The target is a bacterial antibiotic biosynthesis monooxygenase, or possibly one domain of it.

Target sequence: MIIISACIDTEPGTVEAMTDAITTMMKASEAEEGCYSYVFSIEVGNPTNIRIFERWEDEAALKAHFKTPHMAAFQAAMAEHPPKGMDLKVFDVTGEIPMPDVS

Starting minibinder sequence: SFEEYLEGLSPEERQAVIEELIRRFLAEVDEELEKAGLSDPDDVRAMILAMQVFFRYAREHKVKAKALAEYLAEYLAAQ

Predicted complex (target, then binder):
Amino acid sequence: MIIISACIDTEPGTVEAMTDAITTMMKASEAEEGCYSYVFSIEVGNPTNIRIFERWEDEAALKAHFKTPHMAAFQAAMAEHPPKGMDLKVFDVTGEIPMPDVS
Amino acid sequence: SFEEYLEGLSPEERQAVIEELIRRFLAEVDEELEKAGLSDPDDVRAMILAMQVFFRYAREHKVKAKALAEYLAEYLAAQ
């Protein structure tokens, strides 16, 4: 199982300009086979920093994701609104550790 | 900007400068892949690293990312 933890540092105004591209990307990615989670968030207290969390079945699912039309469209949007910086970490994990029910 | 620099050049000079820009970009991608021990270009980590290098390179060389993508596409098509 693959987890991606990423951030994109943006210029002021970029998040607003890219909201439609980001929401389209999230919806299309969540519909992919082998996608368990695909979420863009704004960092509290740092509104120009986009935090991204992804969870994938395996590397094959993630490789297929990079070849999708919605990935190409998102990359085109990023080229129009280039990031100030980005950091992307990939984790290969054995799975989710079950948590006790404390309700 | 890189685009402004090109405006003062002949068509042949522009082509040569653009080709060198792209050759240097591809060399930086290869250098970062070698440092990371990534030999398979189909490895997802290689794809991510190339994307990170692309935006860093565009910023460092003051070339618009969209223009750099177009130059790269033309260069690869001519190979």
């Amino acid at each position: 199982m693959i987890i991606i933890s990423a951030c994109i540092d943006t210029e002021p105004g970029t998040v607003e300009a890219m909201t439609d591209a980001i929401t389209t990307m999230m919806k299309a990615s969540e519909a992919e086979e082998g996608c368990y989670s695909y979420v863009f968030s704004i960092e509290v207290g740092n509104p120009t920093n986009i935090r991204i969390f992804e969870r994938w079945e395996d590397e094959a699912a993630l490789k297929a994701h990079f070849k999708t039309p919605h990935m190409a469209a998102f990359q085109a949007a990023m080229a129009e609104h280039p990031p100030k910086g980005m950091d992307l970490k990939v984790f290969d994990v054995t799975g989710e550790i079950p948590m006790p029910d404390v309700s | 900007s890189f685009e402004e620099y090109l405006e003062g050049l002949s068509p042949e000079e522009r082509q040569a400068v653009i080709e060198e820009l792209i050759r240097r970009f591809l060399a930086e991608v290869d250098e970062e892949l070698e440092k990371a021990g990534l030999s398979d270009p189909d490895d997802v980590r290689a794809m991510i690293l190339a994307m990170q290098v692309f935006f860093r390179y565009a910023r460092e060389h003051k070339v618009k990312a969209k223009a750099l993508a177009e130059y790269l596409a033309e260069y690869l098509a001519a190979q």

All structures, and all judgments of whether binding rose, fell or held steady, were computed rather than measured.

The first step changed the binder's methionine 47 to histidine and valine 53 to leucine, both in helix 3. Predicted affinity increased. His47 lay against the target's Phe66, as the methionine had, and position 53 had no lasting contact in either form. The gains appeared elsewhere: binder Asp40 formed a salt bridge with target Lys63, binder Met51 settled against target Met86, and the backbone of binder Lys66 hydrogen-bonded to that of target Ala79. The pair may have improved how the binder sat, though neither substitution could be credited alone. This variant became the baseline, the best design so far, on which further substitutions were made until another surpassed it.

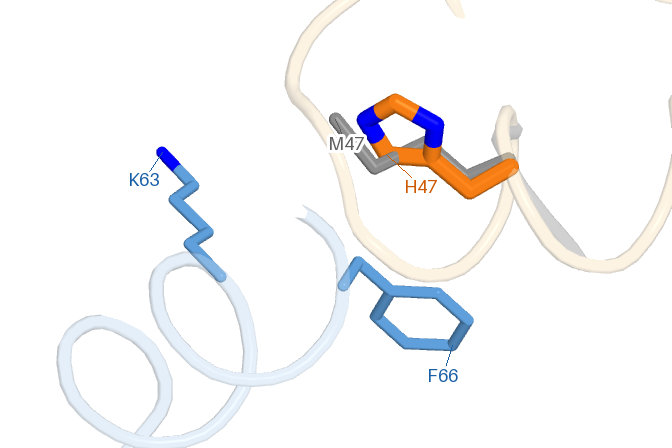
Methionine 47 to histidine near target Lys63 and Phe66, with the old side chain gray, the new one orange and target residues blue. Dashes in these pictures mark polar contacts in a single prediction; some don't hold up in repeat predictions, and the text doesn't count them.

The second step combined aspartate 42 to tryptophan, methionine 51 to lysine and phenylalanine 55 to isoleucine. The modelled interaction got much weaker, and the binder could no longer be placed reliably. In the baseline, Met51 touched target Met86, and Phe55 rested on target Met78, Pro82, Pro83 and Met86. Adding a charge and removing a ring at this nonpolar patch could both be costly, but their effects could not be separated from that of the bulky tryptophan in the loop.

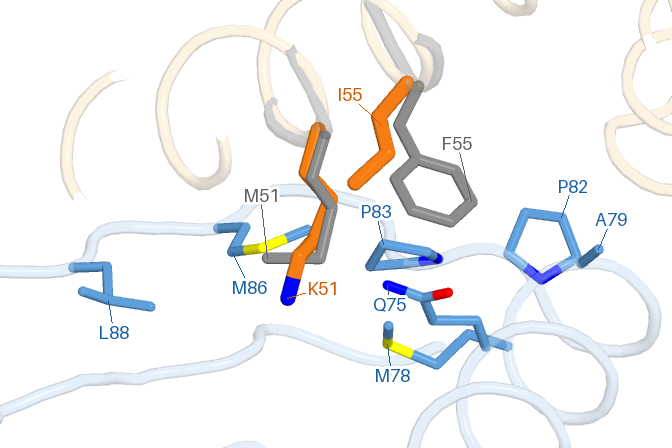
Phenylalanine 55 to isoleucine and methionine 51 to lysine, laid onto the earlier pose near target Met78, Pro82 and Met86.

Next came alanine 65 to isoleucine, in the binder's helix 4. This was predicted to be severely damaging, and it left the binding position uncertain. The alanine's methyl group had fitted against target Ala79 and Pro82. Isoleucine is also nonpolar, so the likely problem was size: a helix lying this close to the target has little room for a branched side chain.

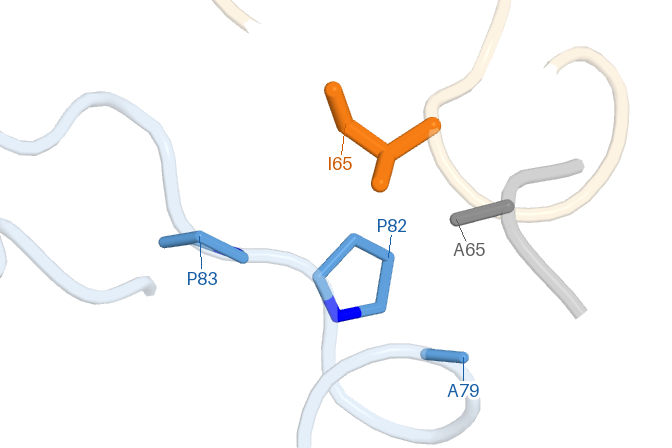
Alanine 65 to isoleucine beside target Ala79, Pro82 and Pro83.

The fourth step changed phenylalanine 55 to leucine on its own. Predicted affinity fell sharply, with no dependable model of the complex. A flat aromatic ring packs well against prolines and methionines, and the smaller leucine presumably could not cover the target's patch from Met78 to Met86.

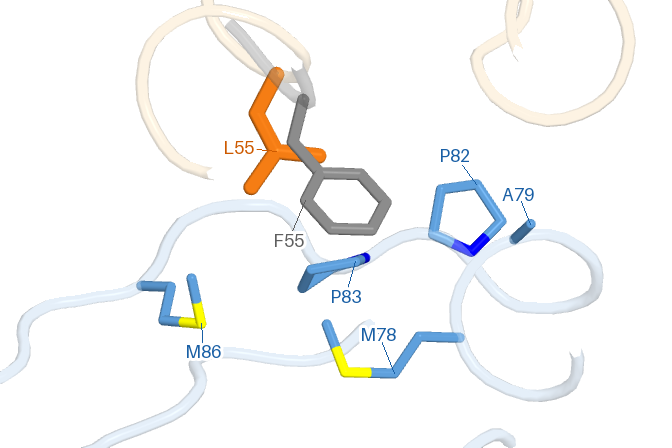
Phenylalanine 55 to leucine among target Met78, Pro82, Pro83 and Met86.

Alanine 69 to tyrosine followed, in helix 4, and was expected to enhance affinity. The alanine had made no consistent contact. The tyrosine lay along target Gln75, Ala76 and Ala79 and hydrogen-bonded to the backbone of target Ala72, while binder Asp42 also came to rest against target Lys63. Alanines leave a helix surface open, which probably let the ring lie flat while its hydroxyl reached the main chain. Tyr69 joined the baseline.

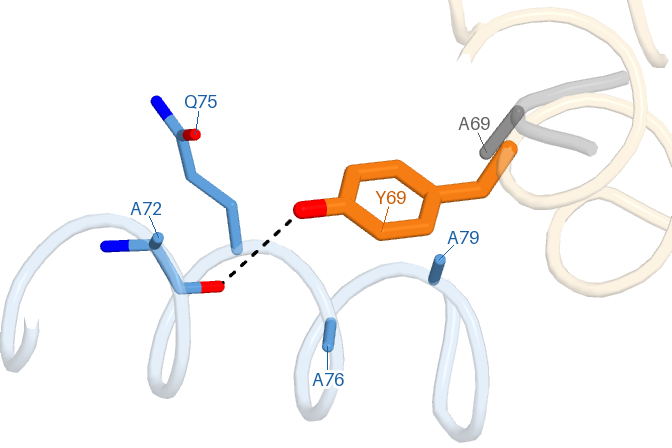
Alanine 69 to tyrosine along target Ala72, Gln75, Ala76 and Ala79.

In the sixth step, methionine 51 to histidine was paired with tyrosine 69 to leucine. The modelled interaction got weaker. Leu69 still touched target Ala76 and Ala79, but lost Gln75 and the hydrogen bond to Ala72. His51 kept target Met78 and Met86 while trading nonpolar Leu88 for polar Gln75. Binder Asp42 also left target Lys63, and binder Ala65 left target Pro82. Either substitution could have contributed, and neither was kept.

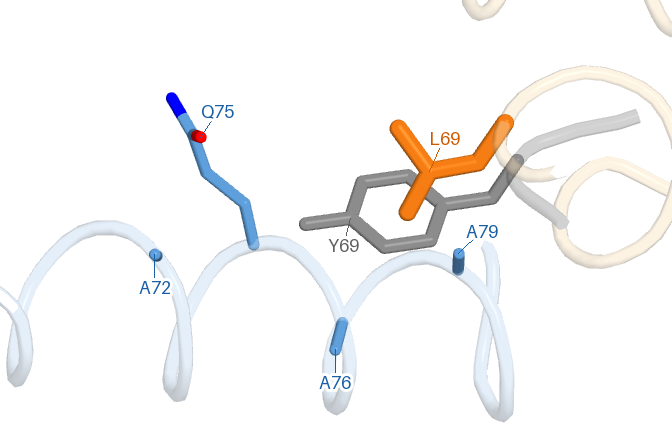
Tyrosine 69 to leucine near target Ala72, Gln75, Ala76 and Ala79.

The seventh step, arginine 45 to tyrosine in helix 3, was predicted to diminish binding. The arginine had no regular partner on the target, whereas the tyrosine reached target Glu59 and Val90, so the contacts did not explain the decline. Removing a positive charge near the glutamate may have mattered. An added contact was no guarantee of a better design.

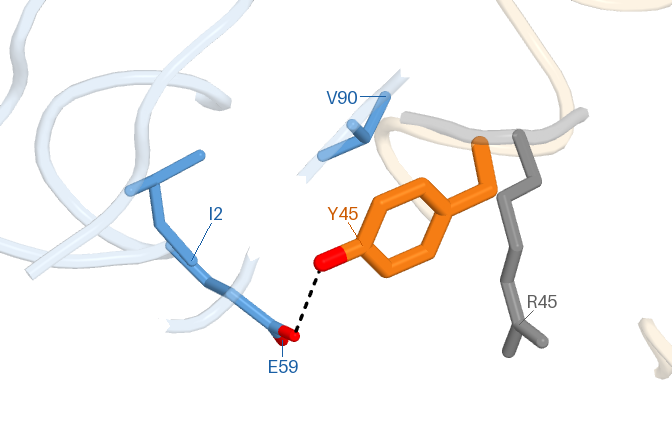
Arginine 45 to tyrosine near target Ile2, Glu59 and Val90.

Changing the binder's alanine 78 to serine left predicted affinity about the same. This position, near the end of helix 4, lay away from the target with either side chain, so the added hydroxyl had nothing to bind there. The baseline kept its alanine, since a tie did not displace it.

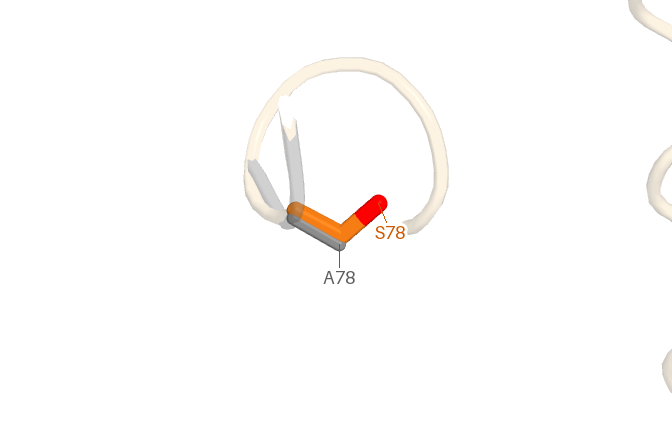
Alanine 78 to serine, with no target residue close enough to be drawn.

The ninth step took phenylalanine 55 to tyrosine, which was predicted to be tolerated. The ring still covered target Met78, Pro82, Pro83 and Met86, and the tyrosine added packing against Ala79 and a hydrogen bond to its backbone. That brought no net gain, perhaps because a hydroxyl must shed water to make such a bond. Set beside the leucine result, this pointed to the aromatic ring as the important feature. Phe55 stayed.

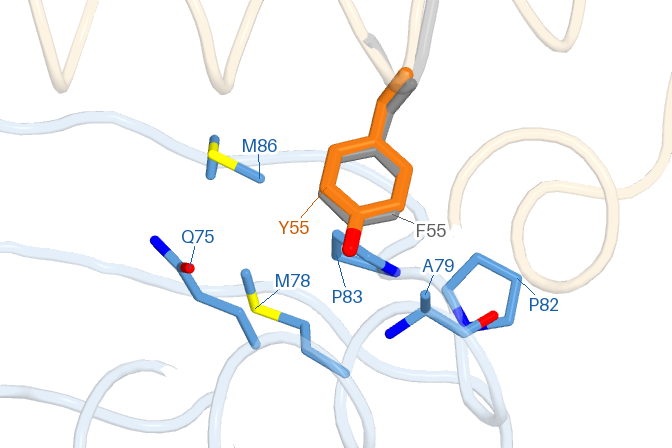
Phenylalanine 55 to tyrosine among target Met78, Ala79, Pro82, Pro83 and Met86.

The tenth step brought together aspartate 42 to glutamine, valine 44 to isoleucine and alanine 65 to arginine. These were expected to reduce affinity greatly, and the binder's placement became doubtful. Asp42 had formed a salt bridge with target Lys67, which neutral glutamine cannot make. Val44, in helix 3, had nestled against target Leu62, Phe66 and Val90. A long arginine in the tight space at position 65 was a plausible cause, given the earlier isoleucine there, but it was not tested separately.

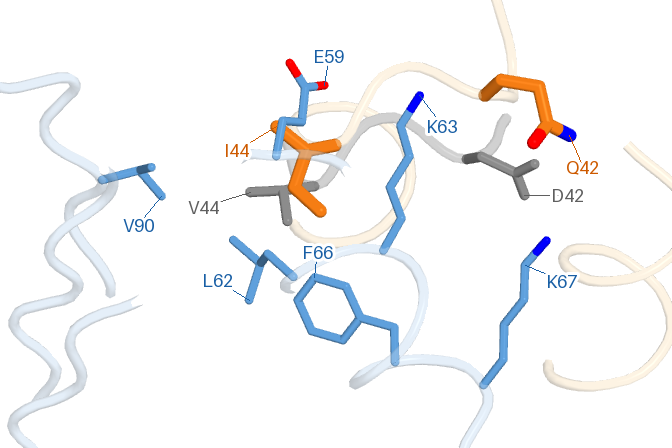
Valine 44 to isoleucine and aspartate 42 to glutamine near target Leu62, Lys63, Phe66 and Lys67.

With isoleucine 48 to valine, in helix 3, the modelled interaction was essentially unchanged. The shorter side chain still reached target Leu88, although binder Met51 lost its own contact with that residue. A slightly smaller hydrophobic group seemed sufficient here, and the baseline retained Ile48.

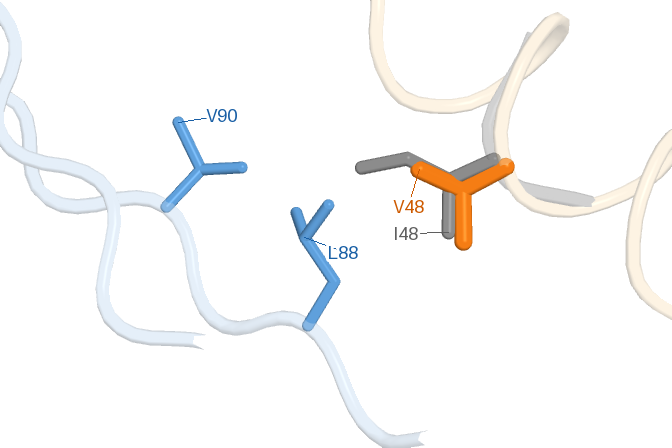
Isoleucine 48 to valine beside target Leu88 and Val90.

The twelfth step paired aspartate 42 to glutamine with histidine 47 to valine, and predicted affinity decreased. Gln42 only grazed target Lys63 and Lys67, and the salt bridge was gone. Val47 still met target Phe66, but binder Met51 came away from target Met86 and Leu88. Both the lost charge pairing and the looser packing were possible causes. The baseline stood.

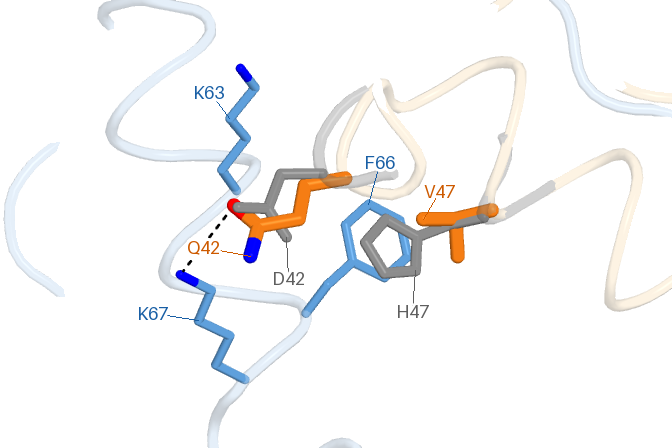
Aspartate 42 to glutamine and histidine 47 to valine near target Lys63, Phe66 and Lys67.

Isoleucine 48 to leucine was predicted to leave binding much as it was. The leucine touched target Phe66 as well as Leu88, and Leu88 exchanged its contact with binder Met51 for one with binder Gln52. Like the valine, this suggested that the site accepted aliphatic side chains of several shapes. The substitution was not carried forward.

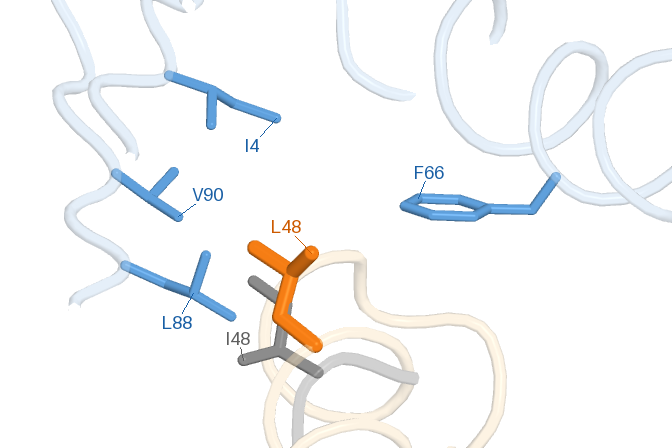
Isoleucine 48 to leucine near target Ile4, Phe66, Leu88 and Val90.

The fourteenth step, valine 44 to glutamine, weakened the modelled interaction so much that no trustworthy arrangement emerged. The valine had occupied a hydrophobic spot formed by target Leu62, Phe66 and Val90. Glutamine is longer and polar, and its amide would probably have found few hydrogen-bond partners there.

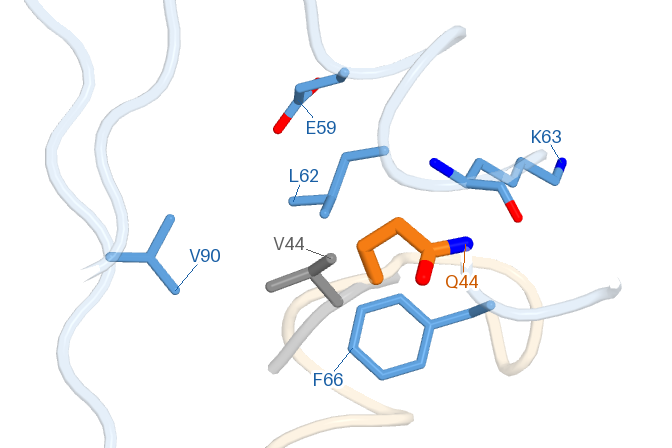
Valine 44 to glutamine near target Leu62, Phe66 and Val90.

Arginine 59 to tyrosine, in the binder's helix 3, was expected to reduce affinity. The arginine had only brushed target Pro83, and the tyrosine made no persistent contact. So small a difference explained little, although the arginine's charge or reach may have helped at the edge of the interface. Arg59 remained.

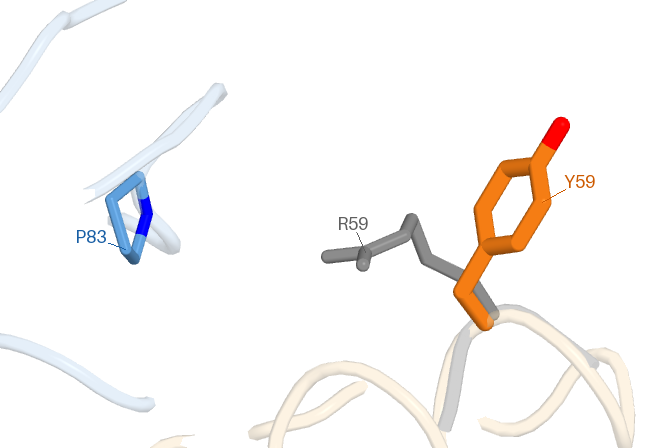
Arginine 59 to tyrosine near target Pro83.

In the sixteenth step, valine 44 to leucine lowered predicted affinity. The leucine held on to target Phe66 and Val90 but lost Leu62. Further along the helix, binder Met51 lost target Leu88 and binder Gln52 lost target Met86. Being nonpolar was apparently not enough at position 44, where a longer side chain may have nudged helix 3 off the surface. The valine was retained.

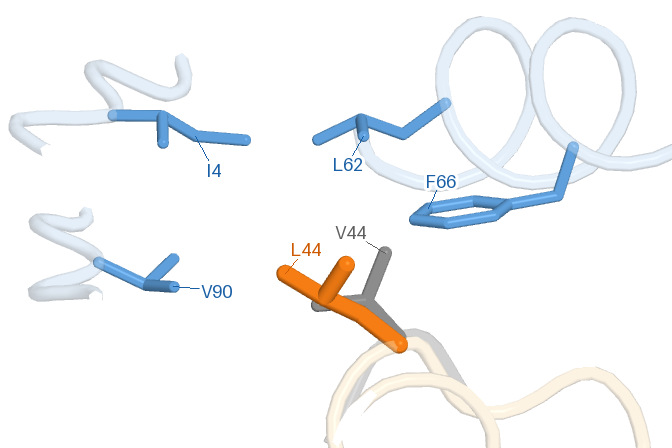
Valine 44 to leucine near target Ile4, Leu62, Phe66 and Val90.

The seventeenth step changed the binder's aspartate 42 to serine, arginine 59 to glutamine and lysine 66 to valine. Together they were predicted to diminish binding sharply. Ser42 hydrogen-bonded to target Lys63 but gave up the salt bridge to Lys67, and binder Asp40 lost its bridge to Lys63. Val66 kept the backbone hydrogen bond to target Ala79 and packed against Ala79 and Glu80, but could not pair with the glutamate's charge. Gln59 had no stable contact. Losing charge pairs at both ends of the interface was a likely reason for the drop, and the variant was set aside.

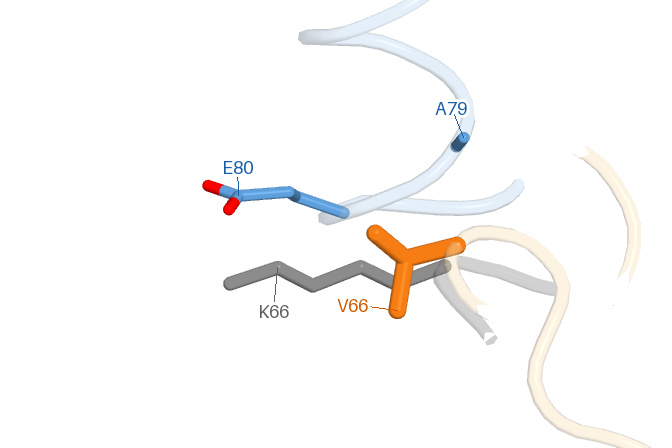
Lysine 66 to valine beside target Ala79 and Glu80.

Aspartate 40 to glutamate came next, together with alanine 65 to asparagine. Predicted affinity decreased steeply, and the binder shifted on the target. Glu40 did not keep the salt bridge to target Lys63, and Asn65 no longer touched target Ala79 or Pro82. Binder Asp42 took over Lys63 and binder Val44 reached target Glu59, but binder Met51 lost target Met86 and Leu88, and binder Phe55 lost target Pro82. Crowding at position 65 would again fit, though the glutamate may have shared the blame. Neither was adopted.

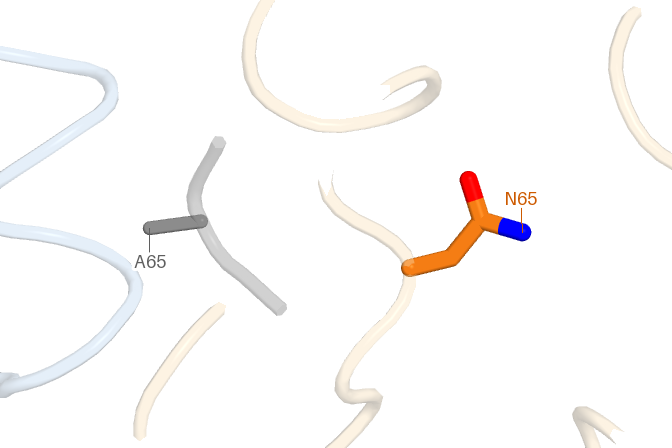
Alanine 65 to asparagine, with the old binder laid onto the new pose and no target residue close enough to be drawn.

The nineteenth step combined serine 39 to proline, aspartate 43 to serine and valine 44 to proline, around the loop leading into helix 3. The modelled interaction got stronger. Asp43 had sat close to the like-charged target Glu59, so neutral serine, which only skimmed it, probably relieved a repulsion. Pro44 lay against target Glu59, Leu62 and Lys63, giving up Phe66 and Val90. Binder Ile48 picked up target Phe66, while binder Asp42 stopped packing against target Lys63. Position 39 had no steady contact before or after. Proline is compact, suits the start of a helix and can stiffen a loop, but no single substitution could be credited. All three entered the baseline.

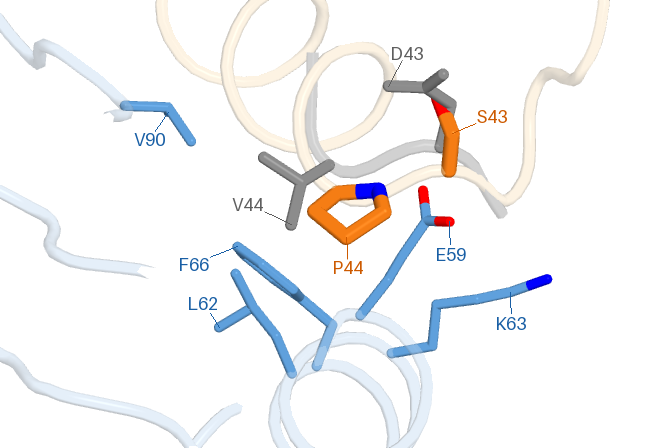
Valine 44 to proline and aspartate 43 to serine near target Glu59, Leu62, Lys63 and Phe66.

That design was the best overall, with a confidently modelled interface and predicted binding far stronger than at the start. It carried Pro39, Ser43, Pro44, His47, Leu53 and Tyr69.

Final minibinder sequence: SFEEYLEGLSPEERQAVIEELIRRFLAEVDEELEKAGLPDPDSPRAHILAMQLFFRYAREHKVKAKALYEYLAEYLAAQ

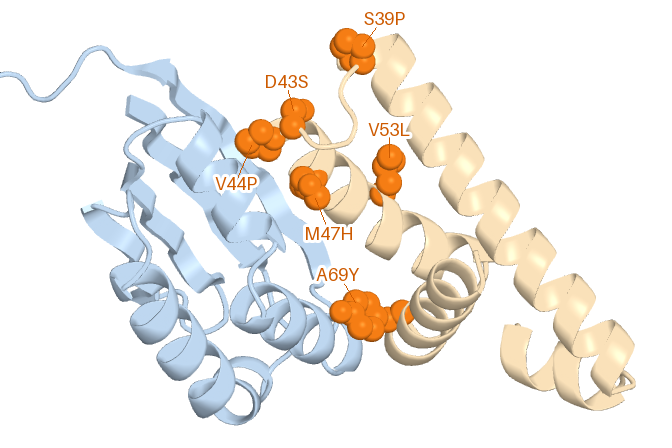
The whole final complex, with the target pale blue, the binder pale orange and side chains that differ from the start as orange spheres.

Against this target, the predictions favored a largely nonpolar face on the binder's helix 3. Position 55 needed an aromatic ring, phenylalanine or tyrosine, over target Met78, Pro82, Pro83 and Met86. Met51 and an aliphatic residue at 48 covered the adjoining surface around target Leu88, with His47 against target Phe66. Position 44 did best with a compact valine or proline beside target Leu62. On helix 4, the predictions favored a small alanine at 65, against target Ala79 and Pro82, and a tyrosine at 69 reaching the backbone of target Ala72.

Around this core, the favored designs paired binder Asp40, Asp42 and Lys66 with target Lys63, Lys67 and Glu80, respectively, and the best had a neutral residue at 43 near target Glu59, although these positions were only changed in combinations. The predictions argued against enlarging position 65, removing the ring at 55, putting a longer or polar side chain at 44, replacing Arg45 or Arg59 with tyrosine, and giving up the flanking salt bridges.